Single mutations in a nanobody against ribonuclease UK114

The nanobody covered a surface of insect (Neoptera) ribonuclease UK114 made of several strands and their adjoining loops. Exposed hydrophobic side chains there offered room for packing, while open stretches of backbone offered hydrogen bonds. All structures were computed rather than measured, and every effect on binding was a prediction drawn from how a structure model rated the interface.

Target sequence: MLFTKYTNIYQAVLVNHTLYLSGILGVDVKTEKLAIGGAVAEARQALINMGHILKEAGSDYDKVIKTTIFLQDINNFTGVNEVYKEFFKENYPARSTFQVGKLPMGAQFEIEAIAVAGELETI

Starting nanobody: QLQLVESGGGLVQAGGSMRLSCAASGSGPVIFTGWHRQAPGKQRELVAAIFDGNTSYDDSVKGRFTISRDNTKNTVYLQMNSLKVEDTAVYYCARFDKSGNKIIAYWGQGTQVTVSS

Computed backbone of the complex, before any changes:
Amino acid sequence: MLFTKYTNIYQAVLVNHTLYLSGILGVDVKTEKLAIGGAVAEARQALINMGHILKEAGSDYDKVIKTTIFLQDINNFTGVNEVYKEFFKENYPARSTFQVGKLPMGAQFEIEAIAVAGELETI
Amino acid sequence: QLQLVESGGGLVQAGGSMRLSCAASGSGPVIFTGWHRQAPGKQRELVAAIFDGNTSYDDSVKGRFTISRDNTKNTVYLQMNSLKVEDTAVYYCARFDKSGNKIIAYWGQGTQVTVSS
């Protein structure tokens, strides 16, 4: 089943049991502005936003299998990584990180993810 | 019940190559197959996966590791080239199968890979 969910901030597509998340910025959905505090603050807000999308699709952080991080400035990676590890604790997803020249809204952080959606039972 | 059995681990010199195998005893349709690794004192991490007809790699292994599947043998492989000391870890295979309305996750017991300098 193909399923598309839009917000004014990011996109989510569910195909069978695979959830594709793109364009996740550190935007507060109430104010529609980037979190104040640079890449670290934006990363925290973006990962909170991801959590809401995951929950709606019957997923969670532990079911994320791939992340792709886009940084406006690669020098922010260490601080961003500390925040990232607060959300991905036991089984880290495969990860790619890129420095890019420009992100939407002048953001310093953007993340994409692929996750397994649906009730998961480990035997 | 499905079992996953890893093999092919061992000791190898840096710069060398090694192939891990993960044999499955059968079961239903596969959604996801992945190789994870856990180094001493570190969290387990997914390094290579096959899902939805695609492959995906962690940046630390991209270009050096290749995941593949032989459906006739019900076996998934991890070809590891240009090995580094940092690749030393226990490697686990994992497989998610569809079973009715559920997704069932199976894990292997792990195989040790040690890369010496």

Residues are numbered sequentially along each chain, without an antibody numbering scheme. The binder's CDR1 and CDR2 loops met target His17, Thr18, Ile65 and Ile114. Its framework and the end of CDR2 lay along target Lys89 to Thr97, and CDR3 paired with the backbone of target Glu119 to Ile123. Each candidate was made from the incumbent, the best design up to that point, and compared with it.

1. Binder Phe32 in CDR1, which rested against target Ile65, was mutated to Trp. Computed binding went down, and the starting design remained the incumbent. Trp still met Ile65, so the contacts did not explain the drop, though its larger ring may have fitted the space less well.

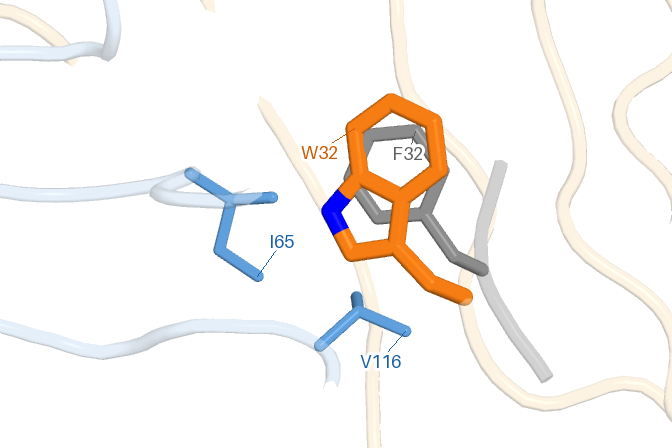
Binder Phe32 to Trp, with the old side chain in gray, the new one in orange, and target Ile65 and Val116 in blue. Throughout, dashed lines are the polar contacts of just the one model drawn; some don't hold up in repeat predictions, and the text doesn't count them.

2. The mutation Ala105 to Tyr altered a CDR3 residue that touched target Thr122 and formed backbone hydrogen bonds with Glu121 and Ile123. The predicted effect was about neutral, and Ala stayed. Tyr found no consistent partner. Binder Asp52 moved its hydrogen bond from target Tyr20 to Thr18, and binder Asn54 bonded to Tyr20, while binder Leu46 and Ile104 lost contact with target Ala94 and Glu121, respectively. The gains may have offset the losses.

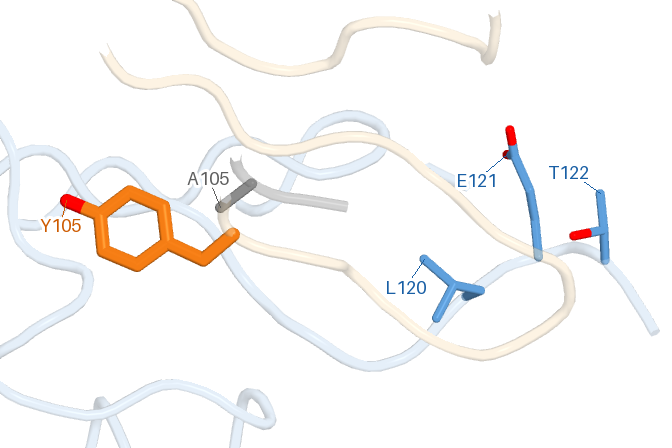
Binder Ala105 to Tyr, beside target Leu120, Glu121 and Thr122.

3. In CDR3, Ile103 lay against target His17 and Leu120 and paired with the backbone of Glu119 and Glu121. Mutating it to Val left computed binding about level, so the incumbent held. Val preserved the pairing and the Leu120 contact but exchanged His17 for target Val116, and binder Gln1 came away from target Ile123. The smaller side chain seemed to trade one patch of packing for a comparable one.

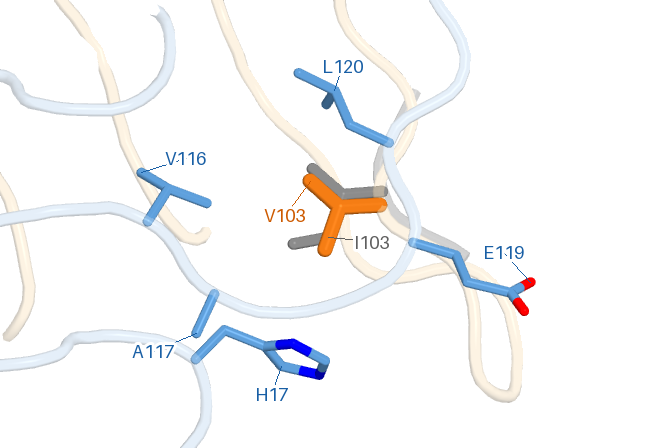
Binder Ile103 to Val, among target His17, Val116, Ala117, Glu119 and Leu120.

4. Lys102 of CDR3, which formed a salt bridge with target Glu121, became Thr. The predicted effect was negative, and the candidate was dropped. Thr touched Glu121 without the charge pairing, and binder Phe51 gained contact with target Val116. A short, neutral side chain probably could not replace a long, positive one beside this acidic stretch.

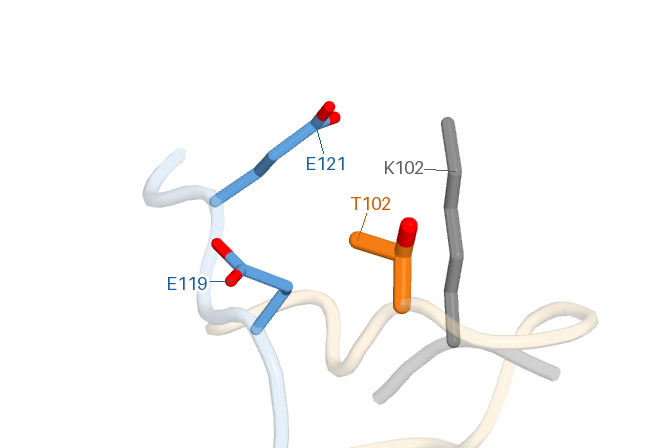
Binder Lys102 to Thr, with target Glu119 and Glu121.

5. Binder Tyr57 in CDR2, whose backbone hydrogen-bonded to target Lys66, was changed to Glu. This sent computed binding down, and Tyr was retained. The bond survived, and binder Arg44 added a backbone hydrogen bond with target Asn91, so the contacts gave no clear cause. The aromatic ring may have helped support the nanobody's own structure.

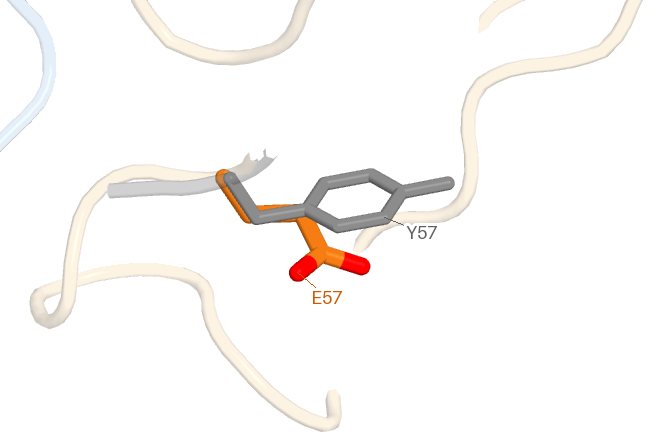
Binder Tyr57 to Glu, with no target residue near enough to be drawn.

6. This candidate carried Phe32 to Arg, replacing the CDR1 ring that leaned on target Ile65. Computed binding fell sharply, leaving the incumbent in place. The nanobody could no longer be positioned reliably on the target. A likely reason was the cost of taking a charged group out of water and setting it against a hydrophobic side chain.

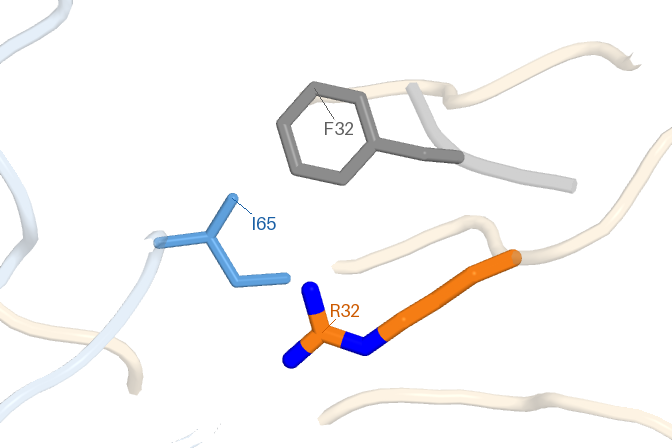
Binder Phe32 to Arg, next to target Ile65.

7. CDR3 residue Ile104, in contact with target Glu121 and Ile123, was mutated to Trp. The mutation had a negative predicted effect and was not kept. Trp held both contacts, but binder Gln1 and Leu46 parted from target Ile123 and Ala94, respectively, and binder Asp52 lost its hydrogen bond to target Tyr20. These scattered losses suggested that the bulky ring had nudged the whole nanobody.

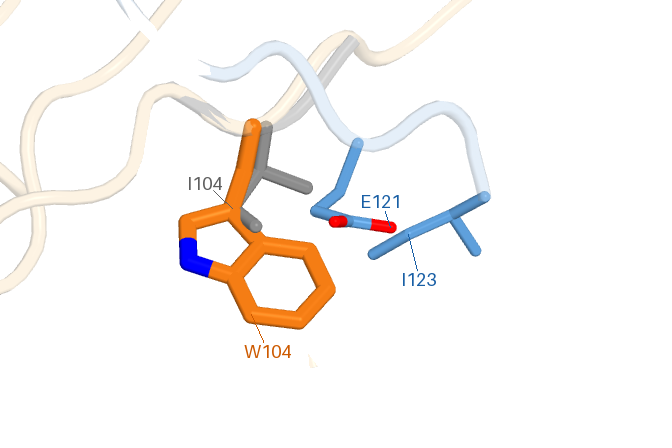
Binder Ile104 to Trp, alongside target Glu121 and Ile123.

8. Ile103 to Leu reshaped the CDR3 residue that touched target His17 and Leu120 and bonded to the backbone of Glu119 and Glu121. Computed binding went up, and this candidate became the incumbent. Leu had the same partners, so the contacts alone did not account for the gain. Because Leu branches farther from the backbone than Ile, it may have settled more comfortably into the same space.

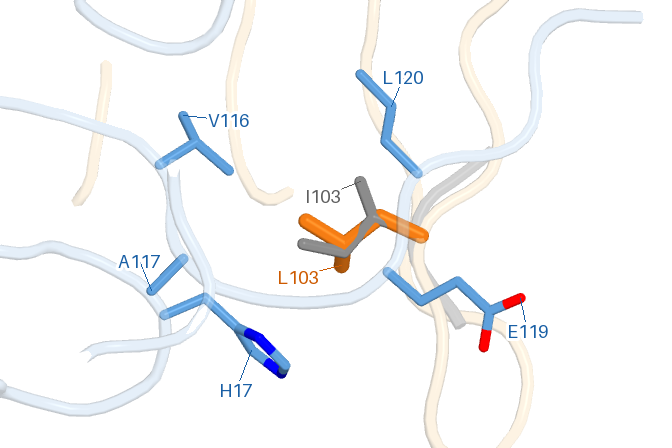
Binder Ile103 to Leu, with target His17, Val116, Ala117, Glu119 and Leu120.

9. At the end of CDR2, Asp58 touched target Ala94 and hydrogen-bonded to the backbone of Arg95. Changing it to Leu had a strongly negative predicted effect, and Asp stayed. No dependable binding arrangement emerged. Leu is roughly similar in shape, but its side chain cannot accept a hydrogen bond, so it may have left a target backbone group covered and unpartnered.

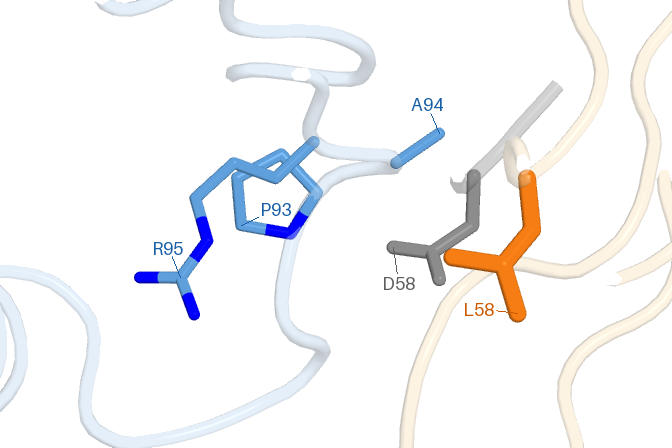
Binder Asp58 to Leu, near target Pro93, Ala94 and Arg95.

10. Binder Ile31, a CDR1 residue lying against target His17, was shortened to Val. The predicted effect was positive, and Val31 joined Leu103 in the incumbent. Val still reached His17, while binder Phe51 picked up a contact with target Tyr20. Trimming the side chain may have let the neighboring loops sit closer to the target.

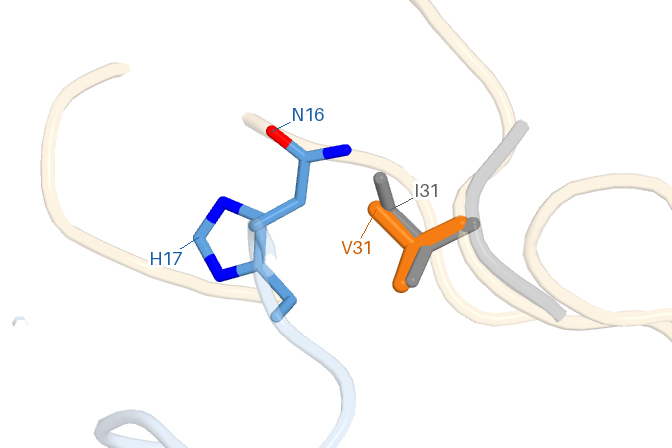
Binder Ile31 to Val, beside target Asn16 and His17.

11. Ser56 in CDR2, which only grazed target Lys66, was mutated to Tyr. Computed binding rose, and the mutation was carried forward. Tyr packed against target Ile65, Lys66 and Ile114. Binder Phe51 left target Tyr20 and gained Ala115 and Val116, and a hydrogen bond between binder Asn54 and Tyr20 was lost. The larger side chain probably covered hydrophobic surface that Ser could not reach.

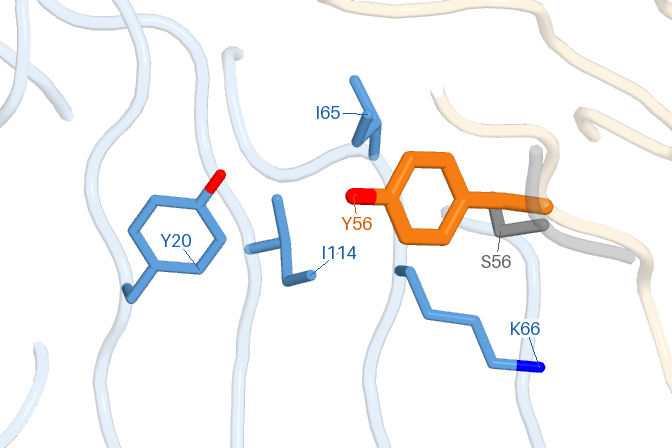
Binder Ser56 to Tyr, among target Tyr20, Ile65, Lys66 and Ile114.

12. In the incumbent's CDR3, Ala105 touched target Leu120 and Thr122 and paired with the backbone of Glu121 and Ile123. With Ala105 to Glu, computed binding went down steeply, and the candidate was set aside. Its placement on the target was uncertain. Since the larger Tyr had been tolerated, charge was a likelier cause than size, with Glu brought close to the target's hydrophobic Leu120 and acidic Glu121.

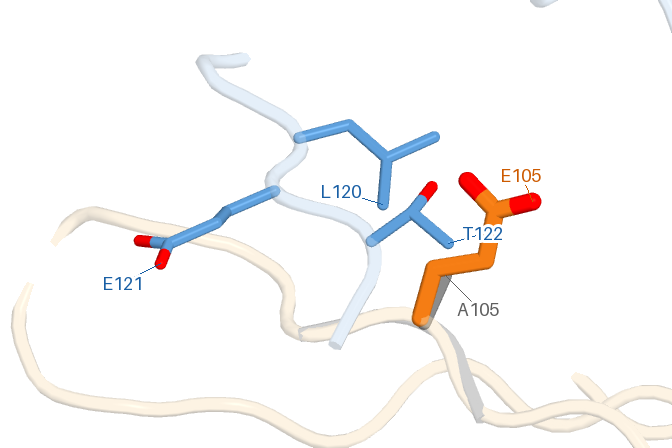
Binder Ala105 to Glu, laid onto the earlier design's pose, with target Leu120, Glu121 and Thr122.

13. Phe32 to Ala removed the CDR1 ring that contacted target Ile65. The predicted effect was large and negative, so Phe remained. Ala merely brushed target Val116. Binder Phe51 and Lys98 gained contact with target His17, while binder Ala105 lost its backbone bond to target Ile123. Taken with Trp and Arg, this suggested that the site needed a hydrophobic group of about Phe's size.

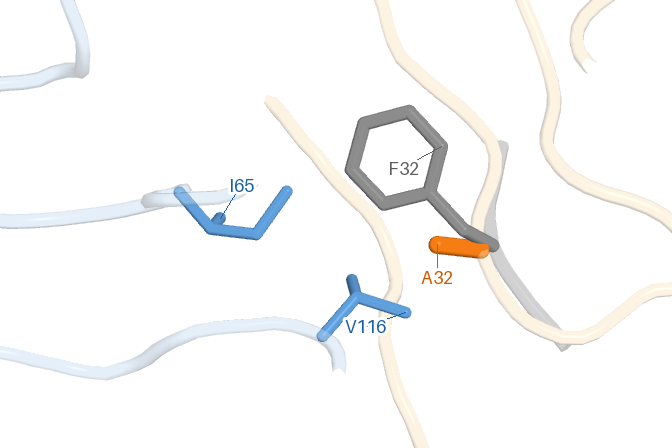
Binder Phe32 to Ala, with target Ile65 and Val116.

14. Ile104 of CDR3, resting on target Glu121 and Ile123, was replaced with Val. Computed binding hardly moved, and the incumbent kept Ile. Val touched Ile123 but no longer Glu121, which implied that packing on Glu121 from this position contributed little. Slightly less bulk was evidently easier to accommodate than the added bulk of Trp.

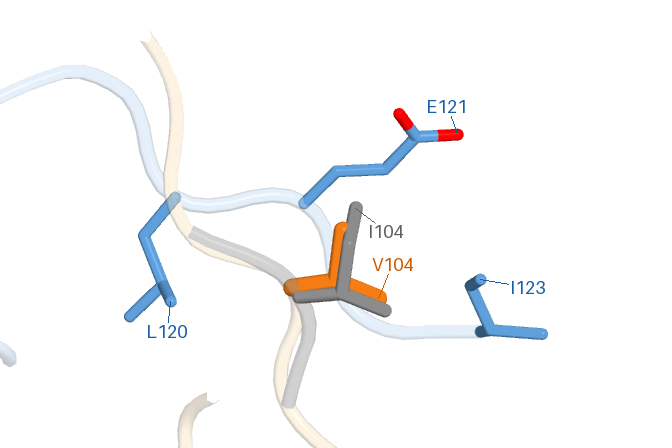
Binder Ile104 to Val, near target Leu120, Glu121 and Ile123.

15. Binder Lys102 in CDR3, by now lying against target Glu119 as well as salt-bridging Glu121, became His. The predicted effect was severely negative, and Lys was kept. The modelled complex had no reliable arrangement. His is shorter and mostly uncharged at neutral pH, so, like Thr, it probably could not sustain the salt bridge. Its rigid ring may also have fitted poorly.

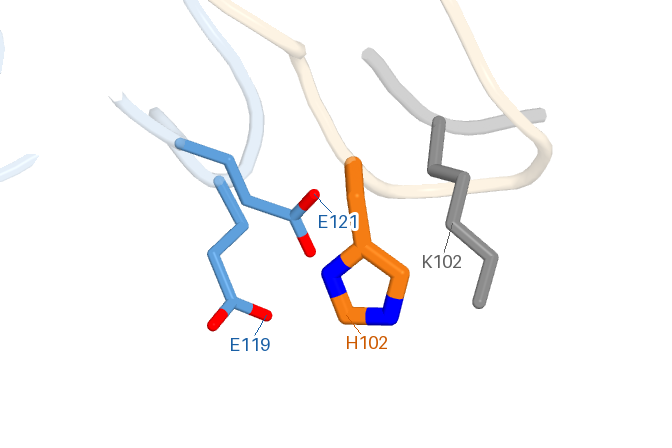
Binder Lys102 to His, beside target Glu119 and Glu121.

16. Tyr56 in CDR2, which covered target Ile65, Lys66 and Ile114, was mutated to Ile. Computed binding was essentially unchanged, and Tyr stayed. Ile retained Ile65 and Lys66 but not Ile114, while binder Asp52 gained packing against target Thr18. The advantage over Ser therefore seemed to come from nonpolar bulk, with no strict need for an aromatic ring.

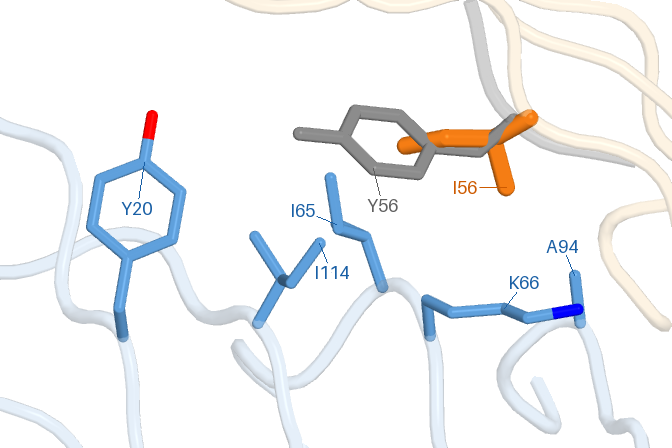
Binder Tyr56 to Ile, among target Tyr20, Ile65, Lys66, Ala94 and Ile114.

The best design overall was candidate 11, which combined Ile103 to Leu, Ile31 to Val and Ser56 to Tyr. Its computed binding was far above that of the starting nanobody, and its interface was predicted with confidence.

Final nanobody: QLQLVESGGGLVQAGGSMRLSCAASGSGPVVFTGWHRQAPGKQRELVAAIFDGNTYYDDSVKGRFTISRDNTKNTVYLQMNSLKVEDTAVYYCARFDKSGNKLIAYWGQGTQVTVSS

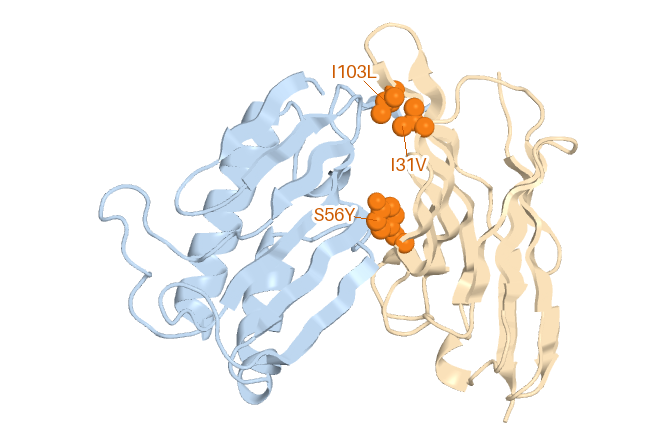
The whole final complex, with the target in pale blue, the binder in pale orange, and the side chains that differ from the start as orange spheres.

Against this target, the predictions favored well-fitted hydrophobic cover for the patch around Ile65 and Ile114. The binder supplied it through Phe32, Phe51 and a sizeable side chain at position 56, where Tyr and Ile did about equally well. Beside target His17, shape appeared to matter, with Val preferred to Ile at binder position 31 and Leu preferred to Ile at 103.

Around that patch, the predictions favored keeping specific polar partners: binder Asp58 for the backbone of target Arg95, and binder Lys102 for target Glu121. Binder residues 103 to 105 paired with the target's terminal backbone, with Ile or Val suiting 104 and Ala sufficient at 105. The binder's Gln43, Arg44, Leu46 and Asp59 also held the modelled interface, although, like Phe51, they were never varied. The binder changes that the predictions argued against were enlarging, shrinking or charging Phe32, giving up Asp58 or Lys102, placing Trp at 104, and introducing Glu at 57 or 105.